The target was the MaoC/PaaZ C-terminal domain-containing protein from Emcibacter sp.

Target sequence: MNSIRFDDIDKLNSLVSDEYGPWGKQRLISQEGISAFGQLTEDMQWIHVDAKRAKTDSPLGTTIAHGFFVLSFITALCRSDGYNIVGHSSALNYGIEHLRFIKPVLAGSHIHCRTRIDKVTEKKGGTMIDLGVAVHIVGDDDPCLVLSWKLFYRS

Starting nanobody, numbered sequentially along the chain: QVQLQESGGGLVQPGGSLRLSCAASGFPLSDYLIGWFRQAPGKEREFVAASIKSKPIRNYADSVKGRFTISTDNAKNTVYLQMNSLNSGDTAVYYCAAVDLREFIFGGGALKFYWGQGTQVTVSS

A model of the two together, with the target as the first chain:
């Protein structure tokens, strides 16, 4: 794992790519997890939490995860592509752009993600990195969720 | 307007095969979740198989796994259900159904199903 200083703009720019890096860790999306998220966020729609009804009434024959539940895993799923950013005082979860929910994630699926650096922007007080994130159901070549994750590394 | 028409049902011997077709009109197939359901006499309608877009998420009921295969032909706007190794428990009316993928994803699960008329499959010696 290569350590790269947050303010070494030339090195960070050398990592900018339109190709995604390797897969991160896999995560099971269980019915128990979906139902707990539904309870917590007060989204108890039958398509997420009612497994019996889903077997007869869902077009997919099972329950599906909330889109935001899948999104909530990006900090756990995403991993650096052979590098790690150092030297900063803090890293800010600055924002998300271009978020698209593309496919439903069935209960019982495993998900993982891959990332790329889309853009590096030098700012007063730090460095903004736009991280392209693609979340996939394991075994599916097409993503179920895509976004641009803006991370601000403060000096 | 969304319309679905099933075909390919019929009488078949145990161990035989059939291929069902679901022809879609009034919408591009890639915008919809398409599923197969079946209903035997005196039983509730049950899920059989589902597909999404041109590169489908494939999900199958446990009772048909390994015997049934769902596939799509986007050029013909048609979804197929290949049924192999049929047994008497597969006797039912088979329906295809469609749900708008964008409404499913964006609407938080507000589902409007479009159903075909059904096609009878009978497995009998």
């Amino acid at each position: 794992m290569n350590s790269i200083r947050f303010d070494d703009i030339d090195k960070l720019n050398s990592l900018v790519s339109d190709e995604y890096g390797p897969w991160g860790k896999q995560r099971l999306i269980s019915q128990e997890g979906i139902s707990a998220f539904g309870q917590l966020t007060e989204d108890m729609q039958w398509i997420h939490v009612d497994a019996k009804r889903a077997k007869t009434d869902s077009p997919l024959g099972t329950t599906i995860a909330h889109g935001f539940f899948v999104l909530s895993f990006i900090t756990a799923l995403c991993r650096s592509d052979g590098y790690n950013i150092v030297g900063h005082s803090s890293a800010l979860n600055y924002g998300i752009e271009h978020l698209r929910f593309i496919k439903p994630v069935l209960a019982g699926s495993h998900i993982h993600c891959r990332t790329r650096i889309d853009k590096v922007t030098e700012k007063k007080g730090g460095t903004m990195i736009d991280l392209g994130v693609a979340v996939h159901i394991v075994g599916d070549d097409d993503p179920c969720l895509v976004l641009s994750w803006k991370l601000f590394y403060r000096s | 307007q969304v319309q679905l028409q099933e075909s390919g049902g019929g009488l078949v011997q145990p161990g035989g095969s059939l291929r069902l077709s679901c022809a879609a009109s009034g919408f591009p197939l890639s915008d919809y979740l398409i599923g197969w359901f079946r209903q035997a006499p005196g039983k509730e309608r049950e899920f059989v198989a589902a597909s999404i877009k041109s590169k489908p998420i494939r999900n199958y009921a446990d009772s048909v796994k390994g015997r049934f295969t769902i596939s799509t032909d986007n050029a013909k706007n048609t979804v197929y259900l290949q049924m192999n190794s049929l047994n008497s428990g597969d006797t039912a009316v088979y329906y295809c159904a469609a749900v708008d993928l964008r409404e499913f994803i964006f609407g938080g699960g507000a589902l409007k199903f479009y159903w075909g008329q059904g096609t009878q499959v009978t497995v009998s010696s």

All structures and effects described here were predicted by computation, and none was measured in an experiment.

The first mutant, Leu111Val + Phe113Asp in the nanobody's CDR3, had weaker predicted binding than the starting design. Leu111 had rested against the target's Trp46 and Ile47, and Phe113 against its Asp57 and Pro59. Neither replacement kept a steady contact. Valine has less reach, and aspartate probably suited neither the nonpolar proline nor the like-charged Asp57. The starting design remained the current lead.

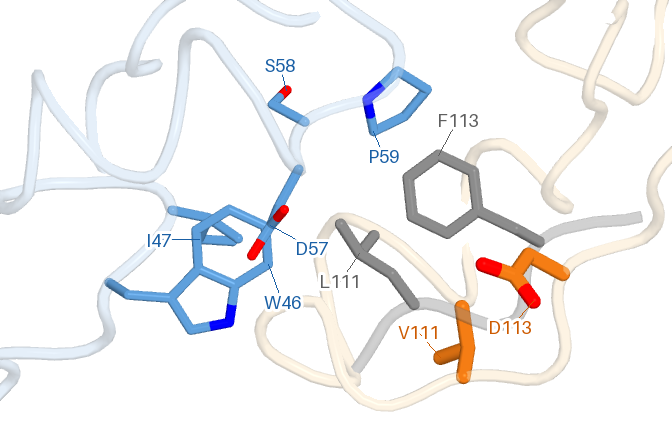
Phe113Asp and Leu111Val, with old side chains in gray, new ones in orange, and the target's Trp46, Ile47, Asp57 and Pro59 in blue. These views use one predicted model apiece and draw its polar contacts as dashes; some don't hold up in repeat predictions, and the text doesn't count them.

Gly109Pro + Leu111Ala + Phe113Tyr, all in CDR3, was predicted to be harmless but brought no gain and was not kept. Alanine gave up the target's Trp46 and Ile47, but the new proline covered both, where glycine had only grazed the surface. Tyr113 still met the target's Pro59, and framework Arg45 gained a hydrogen bond to the backbone of the target's Thr56. Gains and losses may have cancelled.

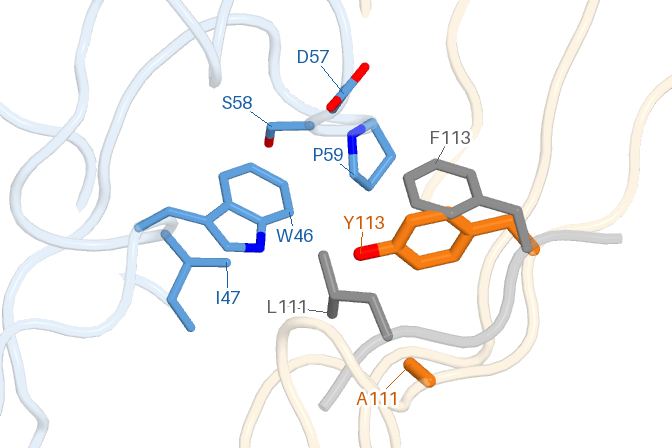
Phe113Tyr and Leu111Ala beside the target's Trp46, Ile47, Asp57 and Pro59.

With Leu101His + Phe104Leu in CDR3, the modelled interaction got much weaker. The binder's Phe104 had sat among the target's Leu60, Ile64 and Pro104, while its Leu101 lightly touched the target's Ile102 and Pro104. The mutant could not be placed reliably, so its contacts were unknown. The more polar histidine, the loss of the aromatic ring or the combination could have been responsible.

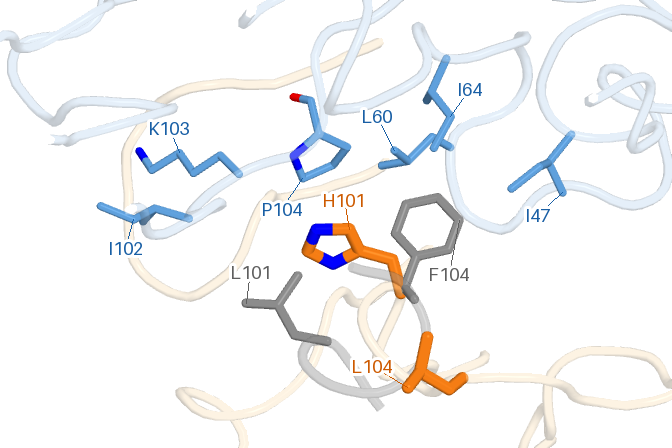
Phe104Leu and Leu101His, overlaid on the current lead's pose, near the target's Leu60, Ile64, Ile102 and Pro104.

Asn59Phe + Phe104Tyr was expected to hurt badly. In CDR2, Asn59 had hydrogen-bonded to the backbone of the target's Leu60 and leaned on its Leu106. A phenylalanine side chain cannot make that bond, and tyrosine at binder position 104 would bring a hydroxyl into nonpolar surroundings. Either might explain why no convincing complex emerged.

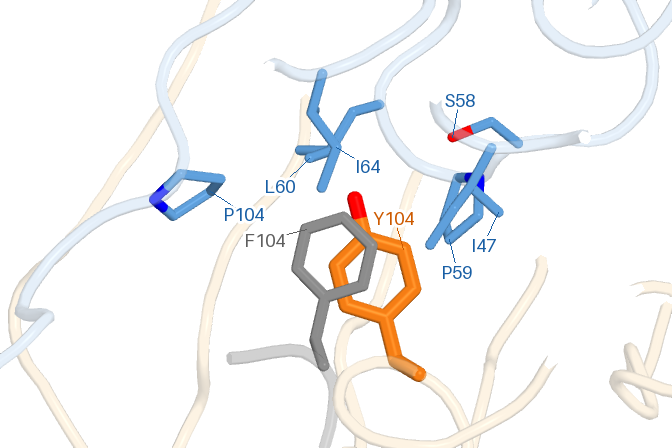
Phe104Tyr among the target's Ile47, Leu60, Ile64 and Pro104.

Predicted binding was far weaker for Leu33Gln + Ile52Leu, in CDR1 and CDR2 respectively. Both original residues had touched the target's Leu60, with Leu33 also reaching its Pro59 and Ile52 its Pro104. The mutant's position on the target was uncertain. A polar amide plausibly fitted this oily patch poorly, although leucine's different branching at position 52 may also have mattered.

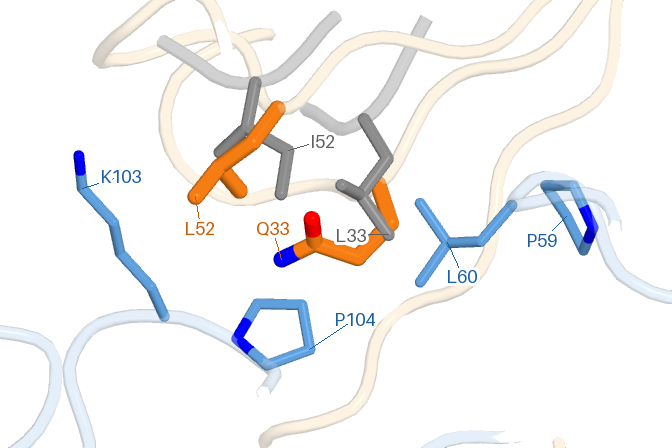
Leu33Gln and Ile52Leu facing the target's Pro59, Leu60 and Pro104.

Leu33Val + Ile105Leu was predicted to be helpful. The smaller Val33 preserved the contacts with the target's Pro59 and Leu60. In CDR3, Ile105 had only skimmed the target, whereas Leu105 settled against its Ile102, Lys103 and Pro104, perhaps because leucine branches farther from the backbone. Framework Phe37 also gained the target's Thr56 and Ser58, and Arg45 bonded to the Thr56 backbone, though Leu111 lost the target's Trp46. Both edits were carried forward as the current lead.

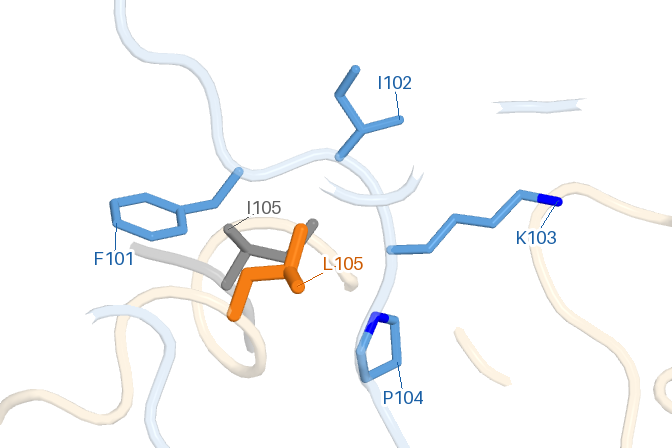
Ile105Leu alongside the target's Phe101, Ile102, Lys103 and Pro104.

The modelled interaction became far weaker with Val33Met + Ala98Val. Val33 had lain against the target's Pro59 and Leu60, and Ala98, at the start of CDR3, had just brushed the same proline. No dependable placement was found for the mutant. Both edits added bulk near that proline, so crowding was a reasonable guess.

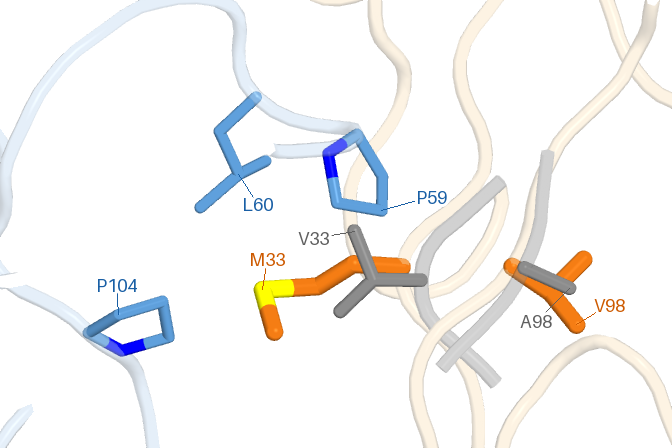
Val33Met and Ala98Val near the target's Pro59, Leu60 and Pro104.

Lys55Val + Val99Leu was predicted to be very harmful. The binder's Lys55, in CDR2, had formed a salt bridge with the target's Asp142, and Val99, in CDR3, had pressed on the target's Pro59. One edit removed a charge and the other lengthened a side chain already in contact. Without a trustworthy model of the complex, their effects could not be separated.

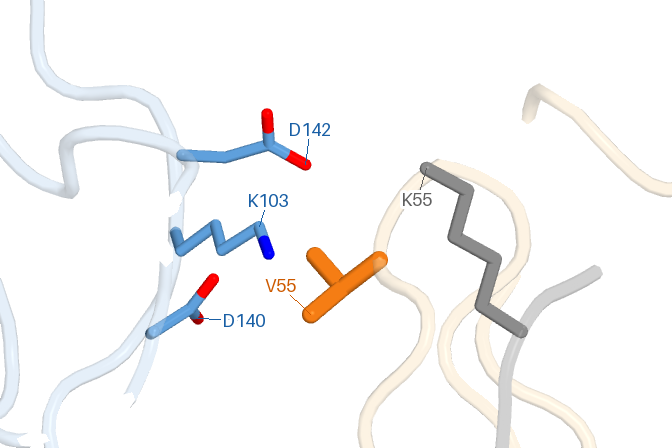
Lys55Val, overlaid on the current lead's pose, with the target's Lys103, Asp140 and Asp142.

For Phe104Ser + Leu105Val, predicted binding was much weaker. In the current lead, Phe104 contacted the target's Ile47, Leu60 and Ile64, and Leu105 ran along its Ile102, Lys103 and Pro104. The mutant had no well-defined binding position. Shrinking both neighbours, and making one polar, probably removed too much hydrophobic surface from CDR3.

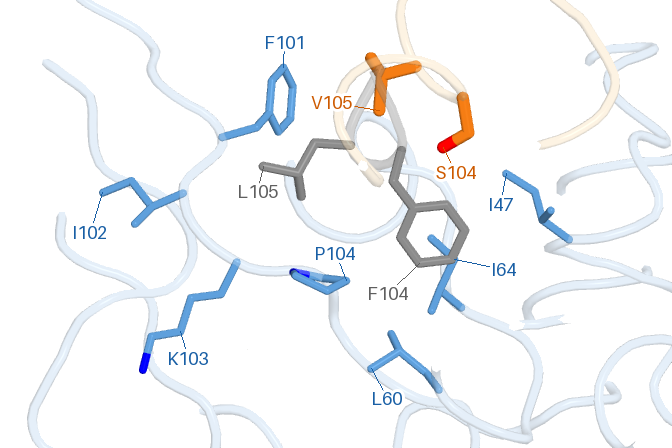
Phe104Ser and Leu105Val, overlaid on the current lead's pose, by the target's Ile47, Leu60, Ile64 and Phe101 through Pro104.

Gly35Glu + Leu105Tyr was expected to hurt severely. Gly35 in CDR1 had made only glancing contact with the target's Pro59, so glutamate may have forced a charge into a tight, nonpolar space. Tyrosine may also have been too large for the place Leu105 held beside the target's Ile102 through Pro104. The modelled complex was too uncertain to check either idea.

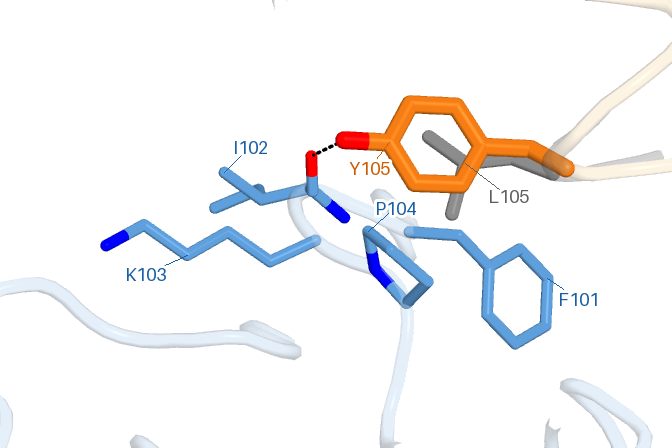
Leu105Tyr next to the target's Phe101, Ile102, Lys103 and Pro104.

With Ile52Val + Lys55Val + Phe113Ile, the modelled interaction got stronger. Val52 kept the target's Pro104 but let go of its Leu60. Val55 lost the salt bridge to the target's Asp142 and merely grazed its Lys103, while Ile113 touched the target's Trp46 and Pro59 just as phenylalanine had. These contacts did not explain the gain. They did show that the salt bridge was dispensable here, which cast suspicion on Val99Leu in the earlier pairing. All three edits entered the current lead.

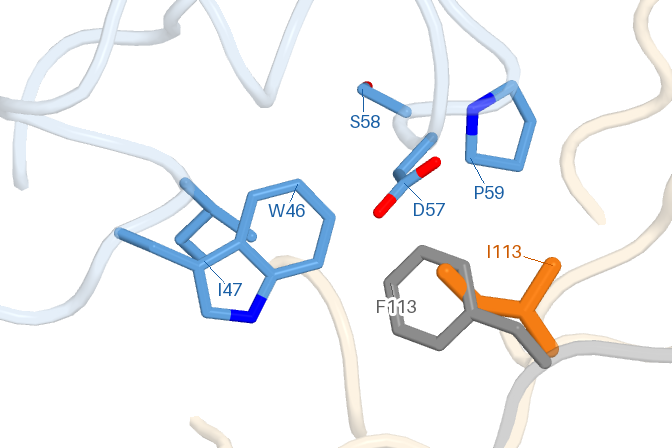
Phe113Ile beside the target's Trp46, Asp57 and Pro59.

Leu105Ile + Leu111Ile gave weaker predicted binding. Ile105 retained the target's Phe101, Ile102 and Pro104 and added its Lys103, and Ile111 still met its Ile47. However, the binder's unedited Phe104 lost touch with the target's Pro104. Branching closer to the backbone may have shifted CDR3, a reminder to look beyond the edited residues. Both leucines stayed.

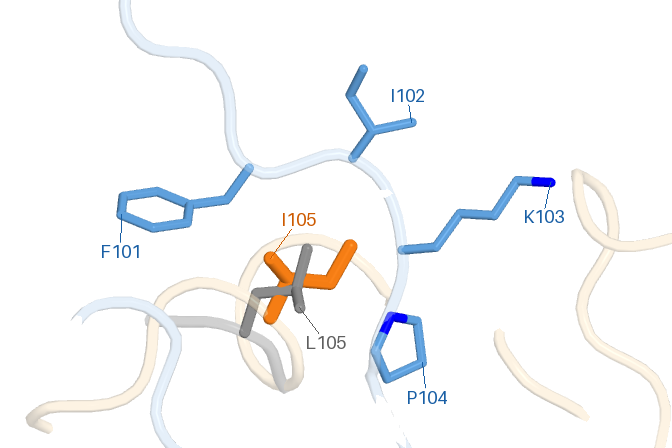
Leu105Ile with the target's Phe101, Ile102, Lys103 and Pro104.

Arg58Tyr + Phe106Trp left predicted binding about the same. Arg58 in CDR2 had hydrogen-bonded to the backbone of the target's Gly139, and Phe106 in CDR3 had rested on its Phe101. Neither new residue made a lasting contact. In possible compensation, the binder's Phe47 gained a backbone-to-backbone hydrogen bond with the target's Lys55, and the binder's Ile57 reached the target's Pro104. The current lead was unchanged.

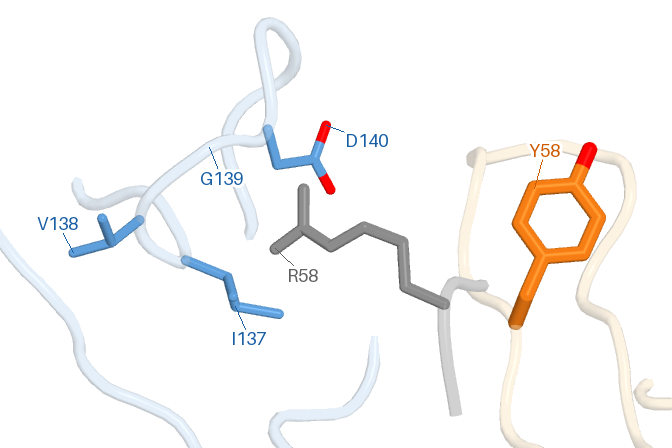
Arg58Tyr near the target's Ile137, Val138, Gly139 and Asp140.

Pro28Thr + Phe104Leu was expected to help. Position 28 in CDR1 had no steady contact before or after. Leu104 kept the target's Ile47, Ile64 and Pro104 while giving up its Leu60, so the contacts offered no clear reason for the gain. An aromatic ring was evidently unnecessary here, and the earlier setback with Phe104Leu probably reflected its partner Leu101His or the different surrounding sequence. This mutant became the current lead.

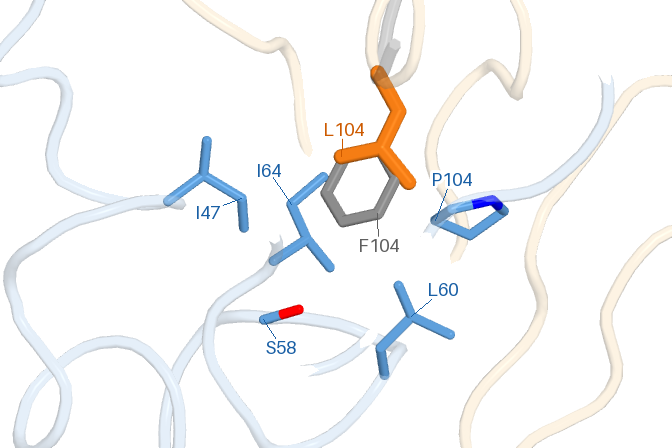
Phe104Leu among the target's Ile47, Leu60, Ile64 and Pro104.

Ala98Gln + Val99Ile made the modelled interaction much weaker. As before, position 98 only brushed the target's Pro59 and position 99 sat against it. The binder's Phe47 gained a backbone hydrogen bond with the target's Lys55, but its Val52 came away from the target's Pro104. Extra bulk near Pro59 may have nudged the nanobody aside, though such modest contact changes hardly accounted for so large a drop.

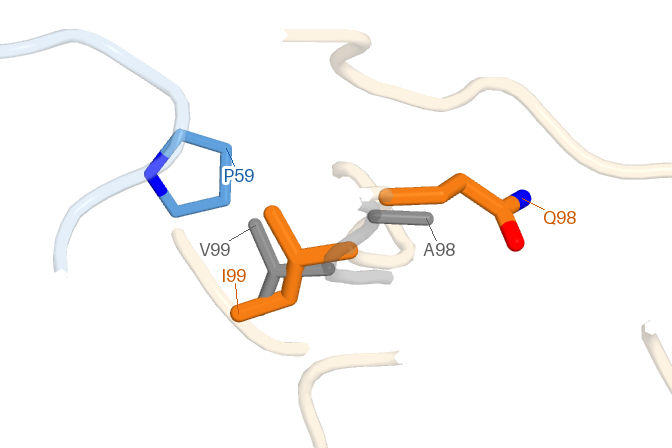
Val99Ile and Ala98Gln around the target's Pro59.

Ile34Leu + Val99Thr was predicted to be harmful. The contacts did not reveal why: position 34 in CDR1 still just touched the target's Pro59, and Thr99 lay against it as valine had. Threonine is close to valine in shape but trades a methyl for a hydroxyl, which may have suited the proline ring less well. Leu34 could also have contributed.

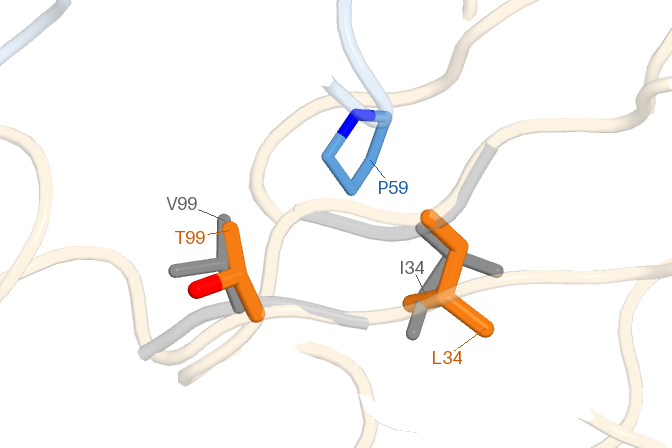
Val99Thr and Ile34Leu beside the target's Pro59.

Predicted binding was weaker with Lys53Asn + Leu101Val + Gly109Ser. Position 53 in CDR2 stayed on the fringe near the target's Ile102, as did position 109 near its Gln45. Val101 still contacted the target's Pro104, but the binder's Leu104 no longer did. The shorter valine or the loss of a flexible glycine may have reshaped CDR3.

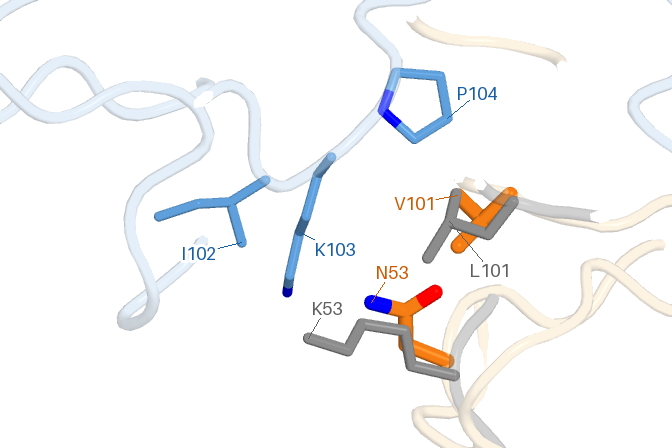
Leu101Val and Lys53Asn near the target's Ile102, Lys103 and Pro104.

Ala50Gly + Asn59Tyr, both in CDR2, was expected to hurt. Glycine lost alanine's contact with the target's Leu60. Tyrosine lay against the target's Leu60 and Leu106 but lacked asparagine's hydrogen bond to the Leu60 backbone. Framework Phe37 and Phe47 gained contacts, while the binder's Glu44 and Ile113 lost the target's Thr56 and Pro59 respectively. The new contacts apparently did not make up for those lost, and the edits were dropped.

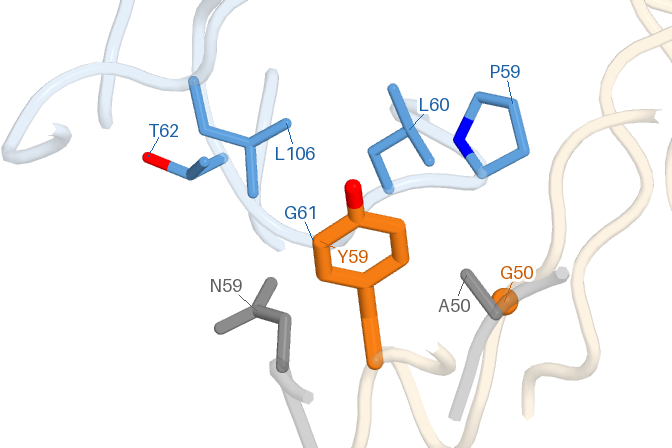
Asn59Tyr and Ala50Gly facing the target's Pro59, Leu60, Gly61 and Leu106.

The best design overall carried Pro28Thr + Leu33Val + Ile52Val + Lys55Val + Phe104Leu + Ile105Leu + Phe113Ile. Its predicted binding was far stronger than that of the starting nanobody, and its interface was modelled with moderate confidence.

Final sequence: QVQLQESGGGLVQPGGSLRLSCAASGFTLSDYVIGWFRQAPGKEREFVAASVKSVPIRNYADSVKGRFTISTDNAKNTVYLQMNSLNSGDTAVYYCAAVDLRELLFGGGALKIYWGQGTQVTVSS

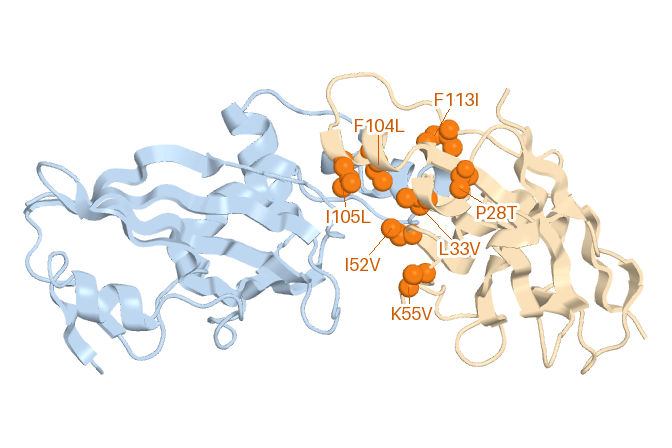
The whole final complex, with the target in pale blue, the binder in pale orange and the side chains that differ from the start as orange spheres.

Because edits always came in groups, the preferences at single positions are inferences. The predictions favored compact, nonpolar side chains around the target's Pro59 and Leu60, supplied by the binder's Val33, Ala50, Val99 and Ile113 and backed by framework Phe37 and Phe47. They also favored leucines at binder positions 101, 104 and 105, which joined Val52 around the target's Pro104, with Leu104 extending to the target's Ile47 and Ile64. Polar contacts completed the interface: the binder's Asn59 bonded to the backbone of the target's Leu60, its Arg45 to the target's Thr56 backbone and Asp57, and its Gly107 backbone to the target's Gln45.

The predictions went against mutants that added bulk, polarity or charge near the target's Pro59 through binder positions 33, 35, 98 and 99. They also disfavored those with an aromatic ring in place of Asn59, a hydroxyl at 104, aspartate at 113, or a replacement for Leu105. Overall, they favored closely fitting aliphatic side chains on the target's two proline-containing loops, with the hydrogen bond from the binder's Asn59 left intact.